# Recognizing a strand surface on S-adenosylmethionine decarboxylase

A surface built mostly from β-strands poses a mixed chemical problem. On this S-adenosylmethionine decarboxylase from Deinococcaceae, aromatic and aliphatic side chains lie among histidines, serines and charged groups. A binder must cover the nonpolar patches without stranding polar atoms away from water.

Target sequence: MTGFADYGLAEGGRWVAEIYGCDFATIENLEVVKEAMTTAVVELGSDPATIHSVFHKFEPQGLSGSVMSPVALVTIHTWPEDNASATLDLYFYRSNVNPEAVIRKLTAAFGAQDTDHYHLWRGARRERNADGTLKELPHGGQDK

Starting binder, a 63-residue minibinder: RSPRFEELKSDLLEEFEEEFDEFMEEVEENNGGVEMDEEQIEEMKEDMQEFLDAFPAIVKRYR

Folding the sequences together gives this model.
């Protein structure tokens, strides 16, 4: 039984991961973060020649960035002072790859010690369970 | 709001929007080769806007 992984995969959707306790040196290293996110976009089925990215590193710390292709958009905002945390969004538009596996690998690359995640249907306000019932709308993670 | 806050916010938005616009130009010019339909294009524009909407709060935090 594939369970929750089947929601929106064929038509697209959004995975959000709130990650905590990351390796500080890693999430403060723009080149490492950019490479990891670019790899995720490729793993979702993107042609590397179509990939664009843009990142900004703040003072004294923190970075925001995006990697985009016709298949997916992956974004990050880091919050180093908040337990080395980050918000990762993975928007996918047409992918045969299991996005859960991709985002799990990405969060592991950042050394995340704790992860809250959820999946939203494309164009729907609310994500649905396998039985058709609605999931709670996420605001700042699954414990809210 | 200080002038420095508004300038930093504007510069950040411009930087990210310029790259996204360039990407979208490529998608729209090569639609058959890049394979995004109109609905997917609109969804991605909304997704990018949601990402950009976080920048005012971030700039306040790190200015």
């Amino acid at each position: 039984m594939t369970g929750f992984a089947d929601y929106g995969l064929a038509e697209g959707g959004r995975w959000v991961a709130e990650i905590y306790g990351c390796d500080f040196a890693t999430i403060e290293n723009l080149e490492v973060v950019k490479e990891a996110m670019t790899t995720a976009v490729v793993e979702l089925g993107s042609d590397p020649a179509t990939i664009h990215s843009v990142f900004h590193k703040f003072e004294p710390q923190g970075l925001s960035g995006s990697v985009m292709s016709p298949v997916a958009l992956v974004t990050i905002h880091t919050w180093p002072e908040d337990n080395a945390s980050a918000t990762l969004d993975l928007y996918f538009y047409r992918s045969n790859v299991n996005p859960e596996a991709v985002i799990r690998k990405l969060t592991a690359a950042f050394g995340a010690q704790d992860t809250d995640h959820y999946h939203l249907w494309r164009g729907a306000r609310r994500e649905r369970n396998a039985d058709g019932t609605l999931k709670e709308l996420p605001h700042g993670g699954q414990d809210k | 709001r200080s002038p420095r806050f508004e300038e930093l916010k504007s510069d950040l938005l411009e930087e990210f929007e310029e790259e996204f616009d360039e990407f979208m130009e490529e998608v729209e010019e090569n639609n058959g080769g890049v394979e995004m339909d109109e609905e997917q294009i609109e969804e991605m524009k909304e997704d990018m806007q949601e990402f950009l909407d976080a920048f005012p709060a971030i700039v306040k935090r790190y200015r």

All structures and binding effects described here are computed, and none is measured. The binder meets the target through two helices and their connecting loop. Each candidate makes three simultaneous substitutions in the binder and is compared with the baseline, the best design so far, so explanations involving any single substitution are inferences.

## Candidate 1

In a word, the prediction for V34Y, M44K and F55L is worse. On helix 2, methionine 44 rests against target M68, L73 and Y93. Lysine exchanges the first two for target P70 and backbone hydrogen bonds, probably poor compensation for putting charge near a nonpolar patch. Leucine 55 loses most of its predecessor's packing, while loop tyrosine 34 reaches target T50 and P70.

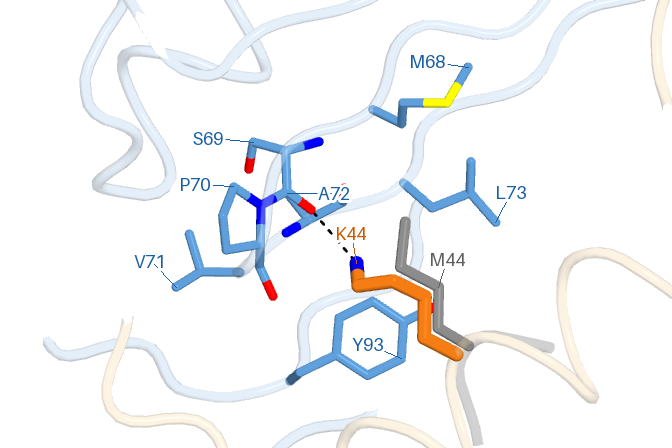
M44K beside target M68, L73 and Y93, with the old side chain gray, the new one orange and target residues blue. These views use one predicted model apiece and draw its polar contacts as dashes; the text follows the consensus of the predictions, so the two can differ.

## Candidate 2

Predicted binding with F16L, D47L and F51L worsens sharply, and no reliable pose emerges. The two phenylalanines cover target strands around V54 and T75, respectively, which smaller leucines may do less well. Leucine also cannot reproduce aspartate 47's hydrogen bond to target Y93 or salt bridge with R122.

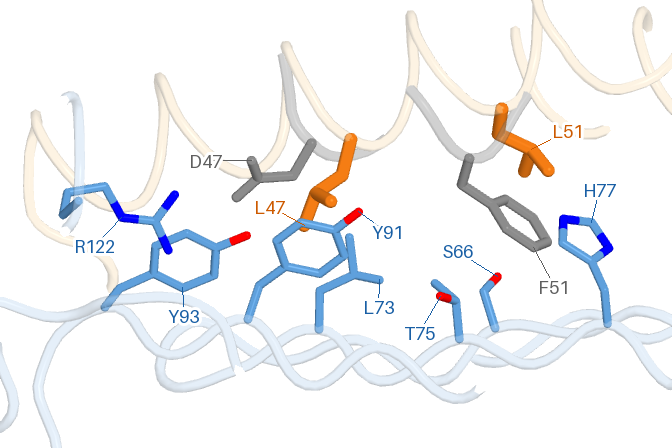
D47L and F51L overlaid on the baseline pose near target T75, Y93 and R122.

## Candidate 3

Given F20M, E43M and Y62R, the binder is predicted to bind better. Flexible methionine 20 settles against target M68, which phenylalanine only grazed. Methionine 43 gives up the salt bridge with target R122 but packs against both R122 and Y93. Arginine 62 trades target E81 for hydrogen bonds to S64 and the backbone of L63 and T78. Any of these could help, and all three enter the baseline.

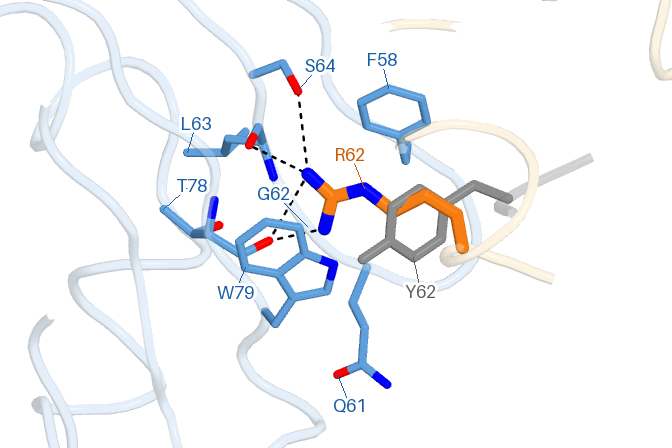
Y62R among target L63, S64, T78 and W79.

## Candidate 4

The variant with F16P, F51Y and R62Y is predicted to be strongly affinity-lowering, with no dependable pose. Proline removes a broadly contacting ring and probably disrupts helix 1, since it lacks a backbone amide hydrogen. Tyrosine 51 adds a hydroxyl that needs accommodating, while position 62 simply returns to its starting residue.

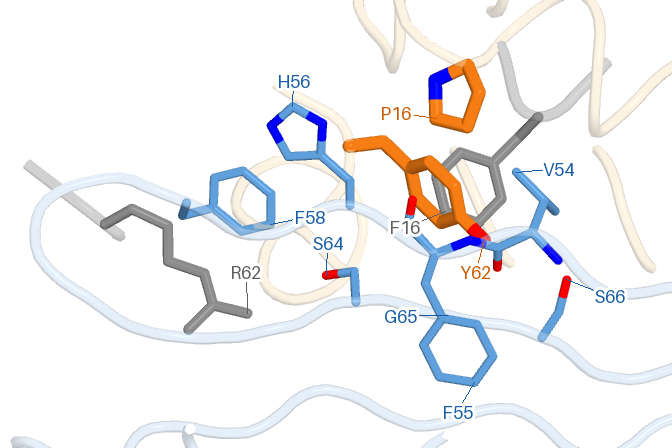
R62Y and F16P overlaid on the baseline pose near target V54, H56 and F58.

## Candidate 5

For L12Y, E50A and R61K, the computed verdict is worse. Tyrosine 12 meets the same target residues as leucine, H56 and F58. Alanine 50 forfeits the salt bridge with target R14, and lysine 61 keeps target W79 but loses the bridge with D82. The missing ion pairs are a plausible cause.

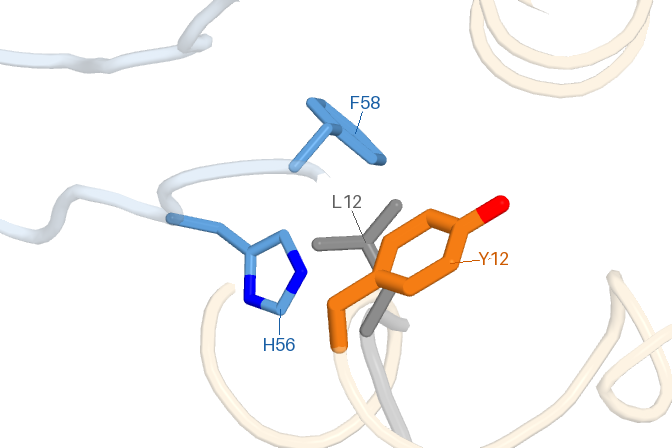
L12Y against target H56 and F58.

## Candidate 6

Modelled binding with E15K, F55L and R62H improves. Lysine 15 stays against target V54 and adds a hydrogen bond to the backbone of target F55. Histidine 62 keeps arginine's packing on target F58, G62 and W79, replacing its hydrogen bonds with one to W79. Binder I58 regains target F58, although leucine 55 makes little contact. All three substitutions are carried forward.

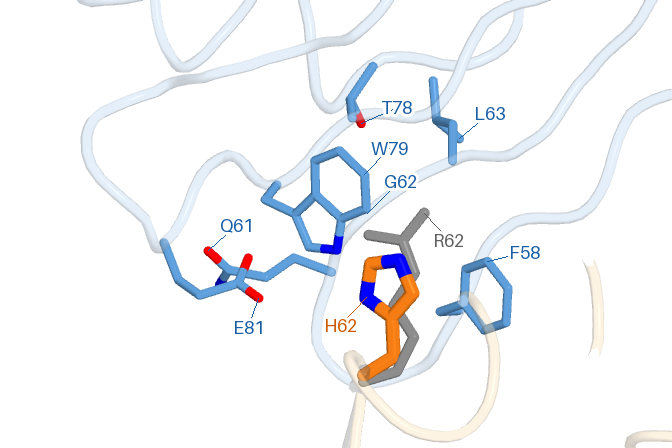
R62H beside target F58, G62 and W79.

## Candidate 7

With V34Y, I58A and H62R, the binder is expected to bind less well. Isoleucine 58 spans target F58, H77 and W79, whereas alanine reaches only H77. Arginine 62 now touches only target W79, without its earlier hydrogen bonds. Tyrosine 34 again reaches target T50 and P70, apparently too little to offset the thinner packing.

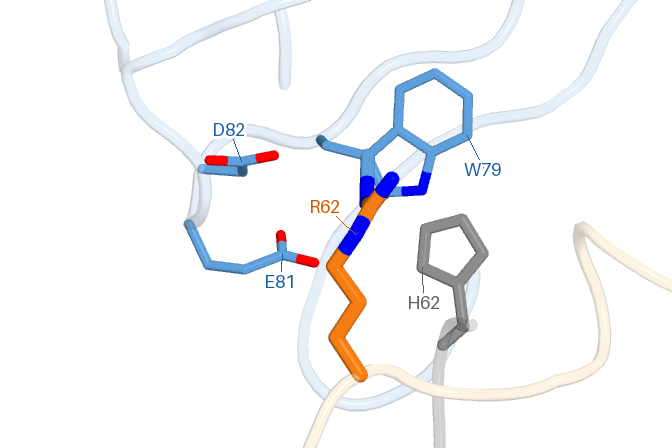
H62R near target W79, E81 and D82, with the baseline overlaid on the new pose.

## Candidate 8

The combination F23P, V34Y and I58A is classed as strongly affinity-lowering in prediction, and its pose is uncertain. Two substitutions repeat candidate 7, which points toward F23P. Proline removes the ring covering target H52, M68, S69 and P70, and may also bend helix 1.

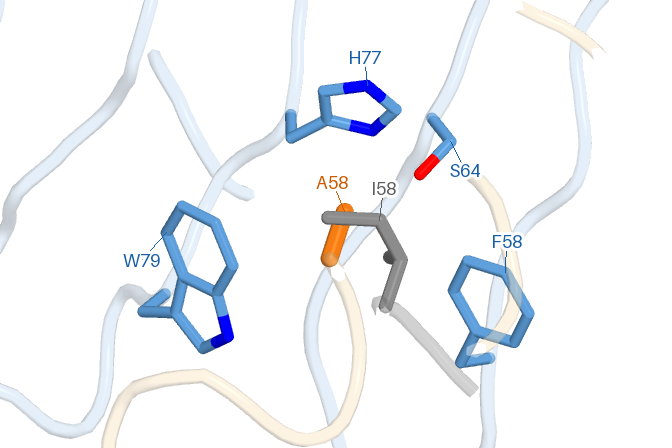
I58A near target F58, H77 and W79.

## Candidate 9

The one-word forecast for M36F, E46M and D47G is worse. Loop phenylalanine 36 loses methionine's hold on target P70 and Y93, and position 46 remains out of contact. Glycine 47 abandons the polar bonds to target Y93 and R122 and may loosen helix 2. A new salt bridge between binder D37 and target R94 does not appear to compensate.

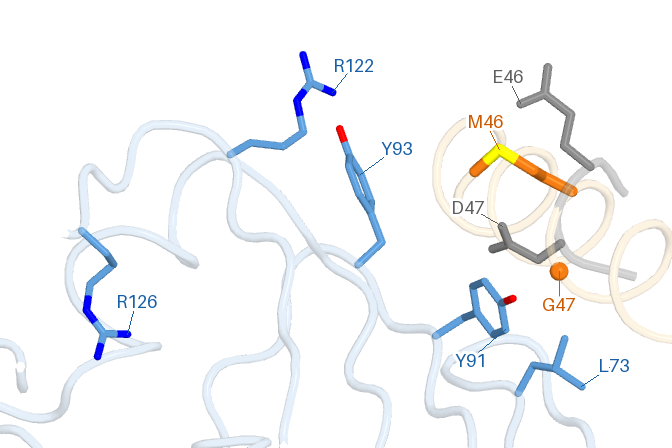
D47G and E46M near target Y91, Y93 and R122.

## Candidate 10

Computed binding with E19Y, E39V and M44R worsens greatly. The pose shifts, and none of the new residues holds a steady contact. Position 19 loses its hydrogen bond to target H52, and position 44 leaves the patch formed by target M68, L73 and Y93. As with lysine earlier, charge seems ill suited there.

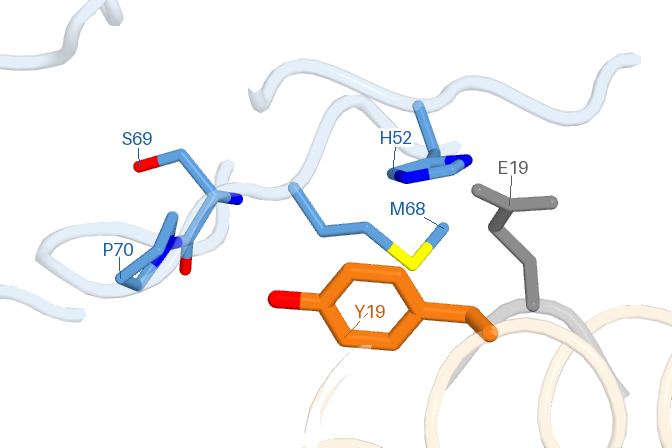
E19Y near target H52 and M68, with the baseline overlaid on the new pose.

## Candidate 11

Given F16L, F23Y and G33Y, the binder will likely bind far worse. Phenylalanine 16 covers target V54, F55, H56, S64 and G65, while leucine retains only V54, plausibly a major cost. Tyrosine 23 gains a hydrogen bond to the backbone of target T50 but loses P70. Loop tyrosine 33 merely brushes the target.

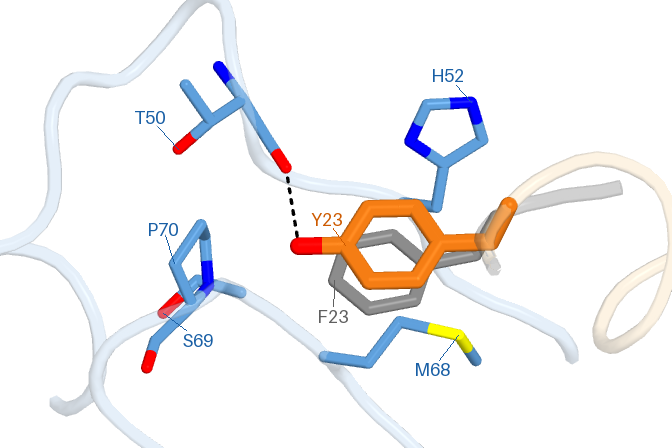
F23Y beside target T50, H52 and P70.

## Candidate 12

The variant with L12Y, K15L and E26R is predicted to be affinity-lowering. Tyrosine 12 adds a hydrogen bond to target S64, but two others disappear. Leucine 15 has no side-chain donor for the backbone of target F55, and arginine 26 scarcely reaches target H52, for which glutamate is probably the better partner.

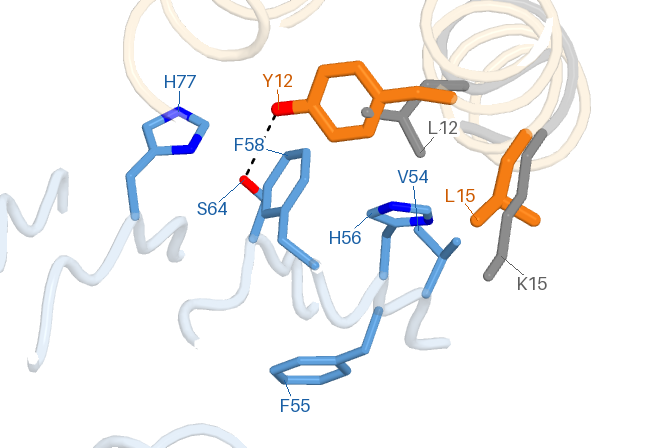
L12Y and K15L near target V54, F55 and S64.

## Candidate 13

In brief, K15E, F23A and Q40L are predicted to be much worse, yielding no trustworthy pose. They remove the side chains that hydrogen-bond to the backbone of target F55 and Y93, along with the ring over target H52 and P70. These losses may compound.

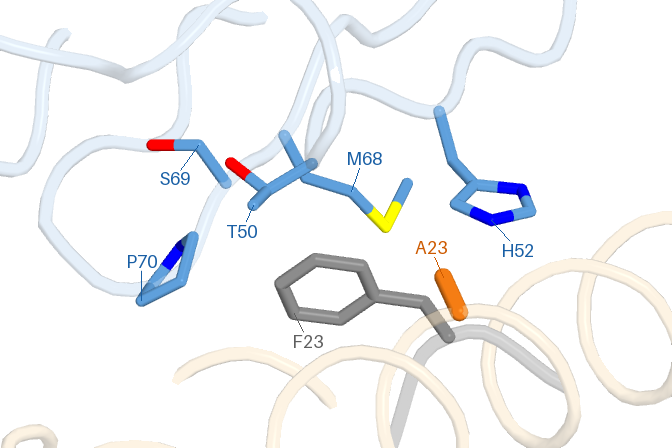
F23A near target H52, M68 and P70.

## Candidate 14

Predicted binding with F23A, E35G and I58A worsens markedly. Alanine 23 keeps target H52 and M68 but loses S69 and P70, and alanine 58 only skims target F58 and H77. Glycine 35 loses the loop's backbone hydrogen bond to target R94. Weakening both helices and their connector together may explain the size of the drop.

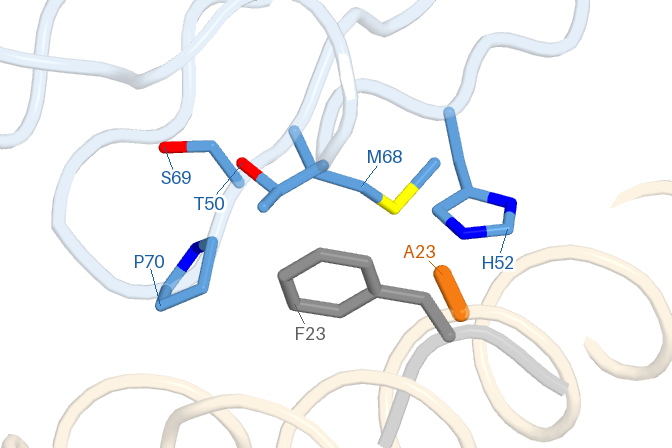
F23A beside target H52, S69 and P70.

## Candidate 15

With E39R, F51H and R61K, the binder is expected to bind worse. Histidine 51 hydrogen-bonds to target S66 but gives up packing on H77, suggesting that a nonpolar ring serves better. Lysine 61 again lacks arginine's salt bridge with target D82, and arginine 39 hardly engages the target.

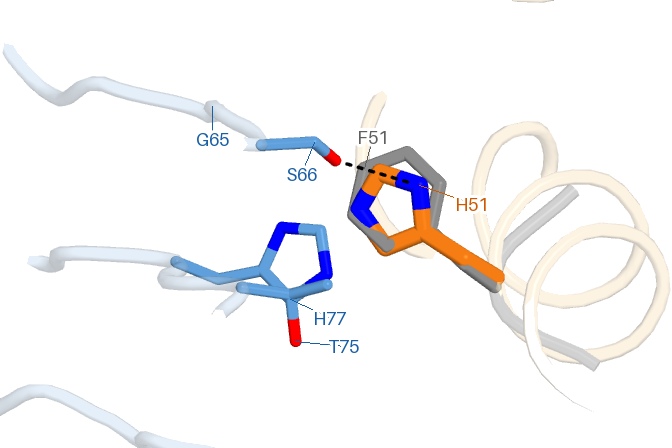
F51H among target S66, T75 and H77.

## Candidate 16

The set F23A, Q40L and M43Q is computed to be affinity-lowering. Alanine 23 again loses target S69 and P70, and both leucine 40 and glutamine 43 withdraw from target Y93. Binder V27 reaches target P70, but it also does so in candidate 14, so it cannot explain why this decline is milder.

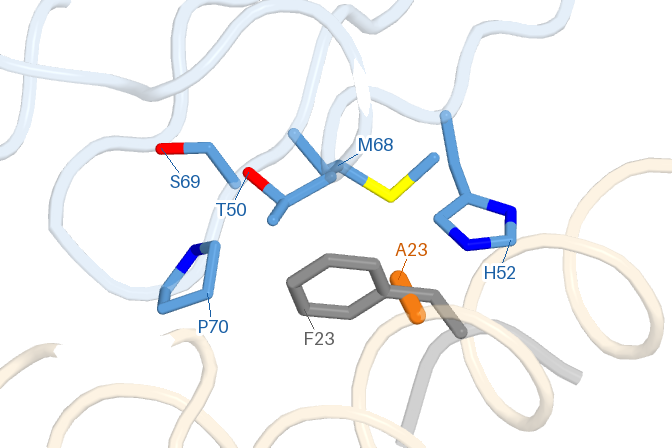
F23A near target M68, S69 and P70.

## Candidate 17

The modelled verdict on F16V, F51W and L55A is far worse. Tryptophan 51 spreads over target S64, G65 and S66 and hydrogen-bonds to H77 and the backbone of I76. Yet valine 16 barely reaches target V54, binder L12 loses target H56 and F58, and alanine 55 offers little. Gains on helix 2 apparently cannot replace helix 1's packing.

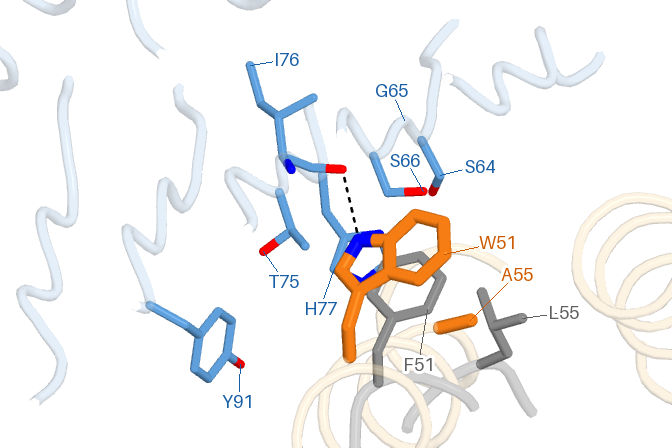
F51W and L55A near target S66, I76 and H77.

## Candidate 18

Expected binding with M20S, M43L and F51L worsens. Short, polar serine 20 nearly loses target M68, leucine 43 loses target Y93, and leucine 51 exchanges target H77 for L73. Binder F16 also slips off target F55 and H56. Shape and reach seem to matter as well as hydrophobicity.

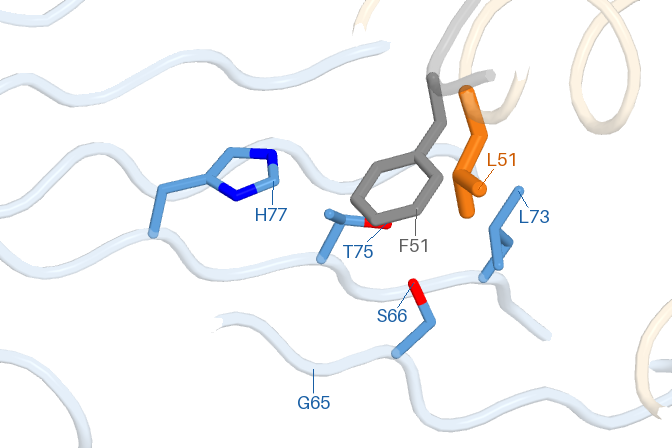
F51L among target L73, T75 and H77.

## Candidate 19

Given F16M, F51T and I58Q, the binder is predicted to bind worse. Each replacement keeps a single target partner: V54 for methionine 16, T75 for threonine 51 and H77 for glutamine 58. Binder K15 also loses its contacts. Even flexible methionine seems unable to cover the strands as a flat ring does.

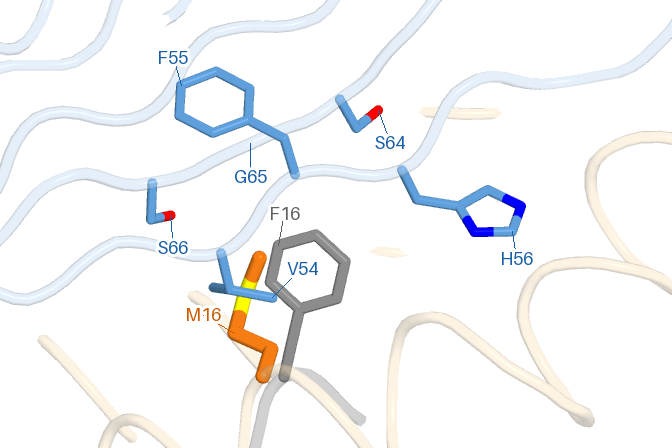
F16M beside target V54, F55 and H56.

## What the target asks of a binder

The best design is candidate 6, which carries E15K, F20M, E43M, F55L and Y62H relative to the start. It has a confidently modelled interface and is predicted to bind better than the starting binder.

Final sequence: RSPRFEELKSDLLEKFEEEMDEFMEEVEENNGGVEMDEEQIEMMKEDMQEFLDALPAIVKRHR

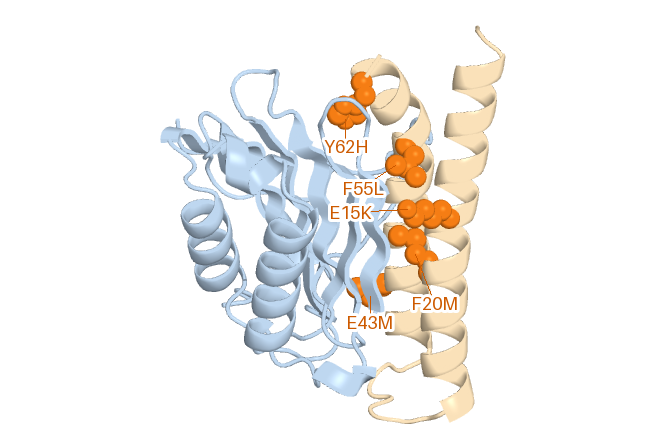
The whole final complex, with the target pale blue, the binder pale orange and side chains that differ from the start as orange spheres.

The predictions favor a nonpolar core made of binder F16, F23 and F51 lying across the strands, M44 on target M68, L73 and Y93, and I58 among target F58, H77 and W79. Binder L12, M20, M36 and M43 extend this coverage, while binder position 55 tolerates leucine with little contact.

Around that core, they favor matched polar partners. Binder E19 and E26 hydrogen-bond to target H52, and binder H62 to target W79. Binder K15 and Q40 address the target backbone. Binder D47, E50 and R61 pair with target R122, R14 and D82, respectively.

Although no substitution is tested alone, the predictions argue against proline in helix 1, charge at binder position 44, smaller side chains in the core and broken ion pairs. They also disfavor gaining a new contact at the expense of established packing.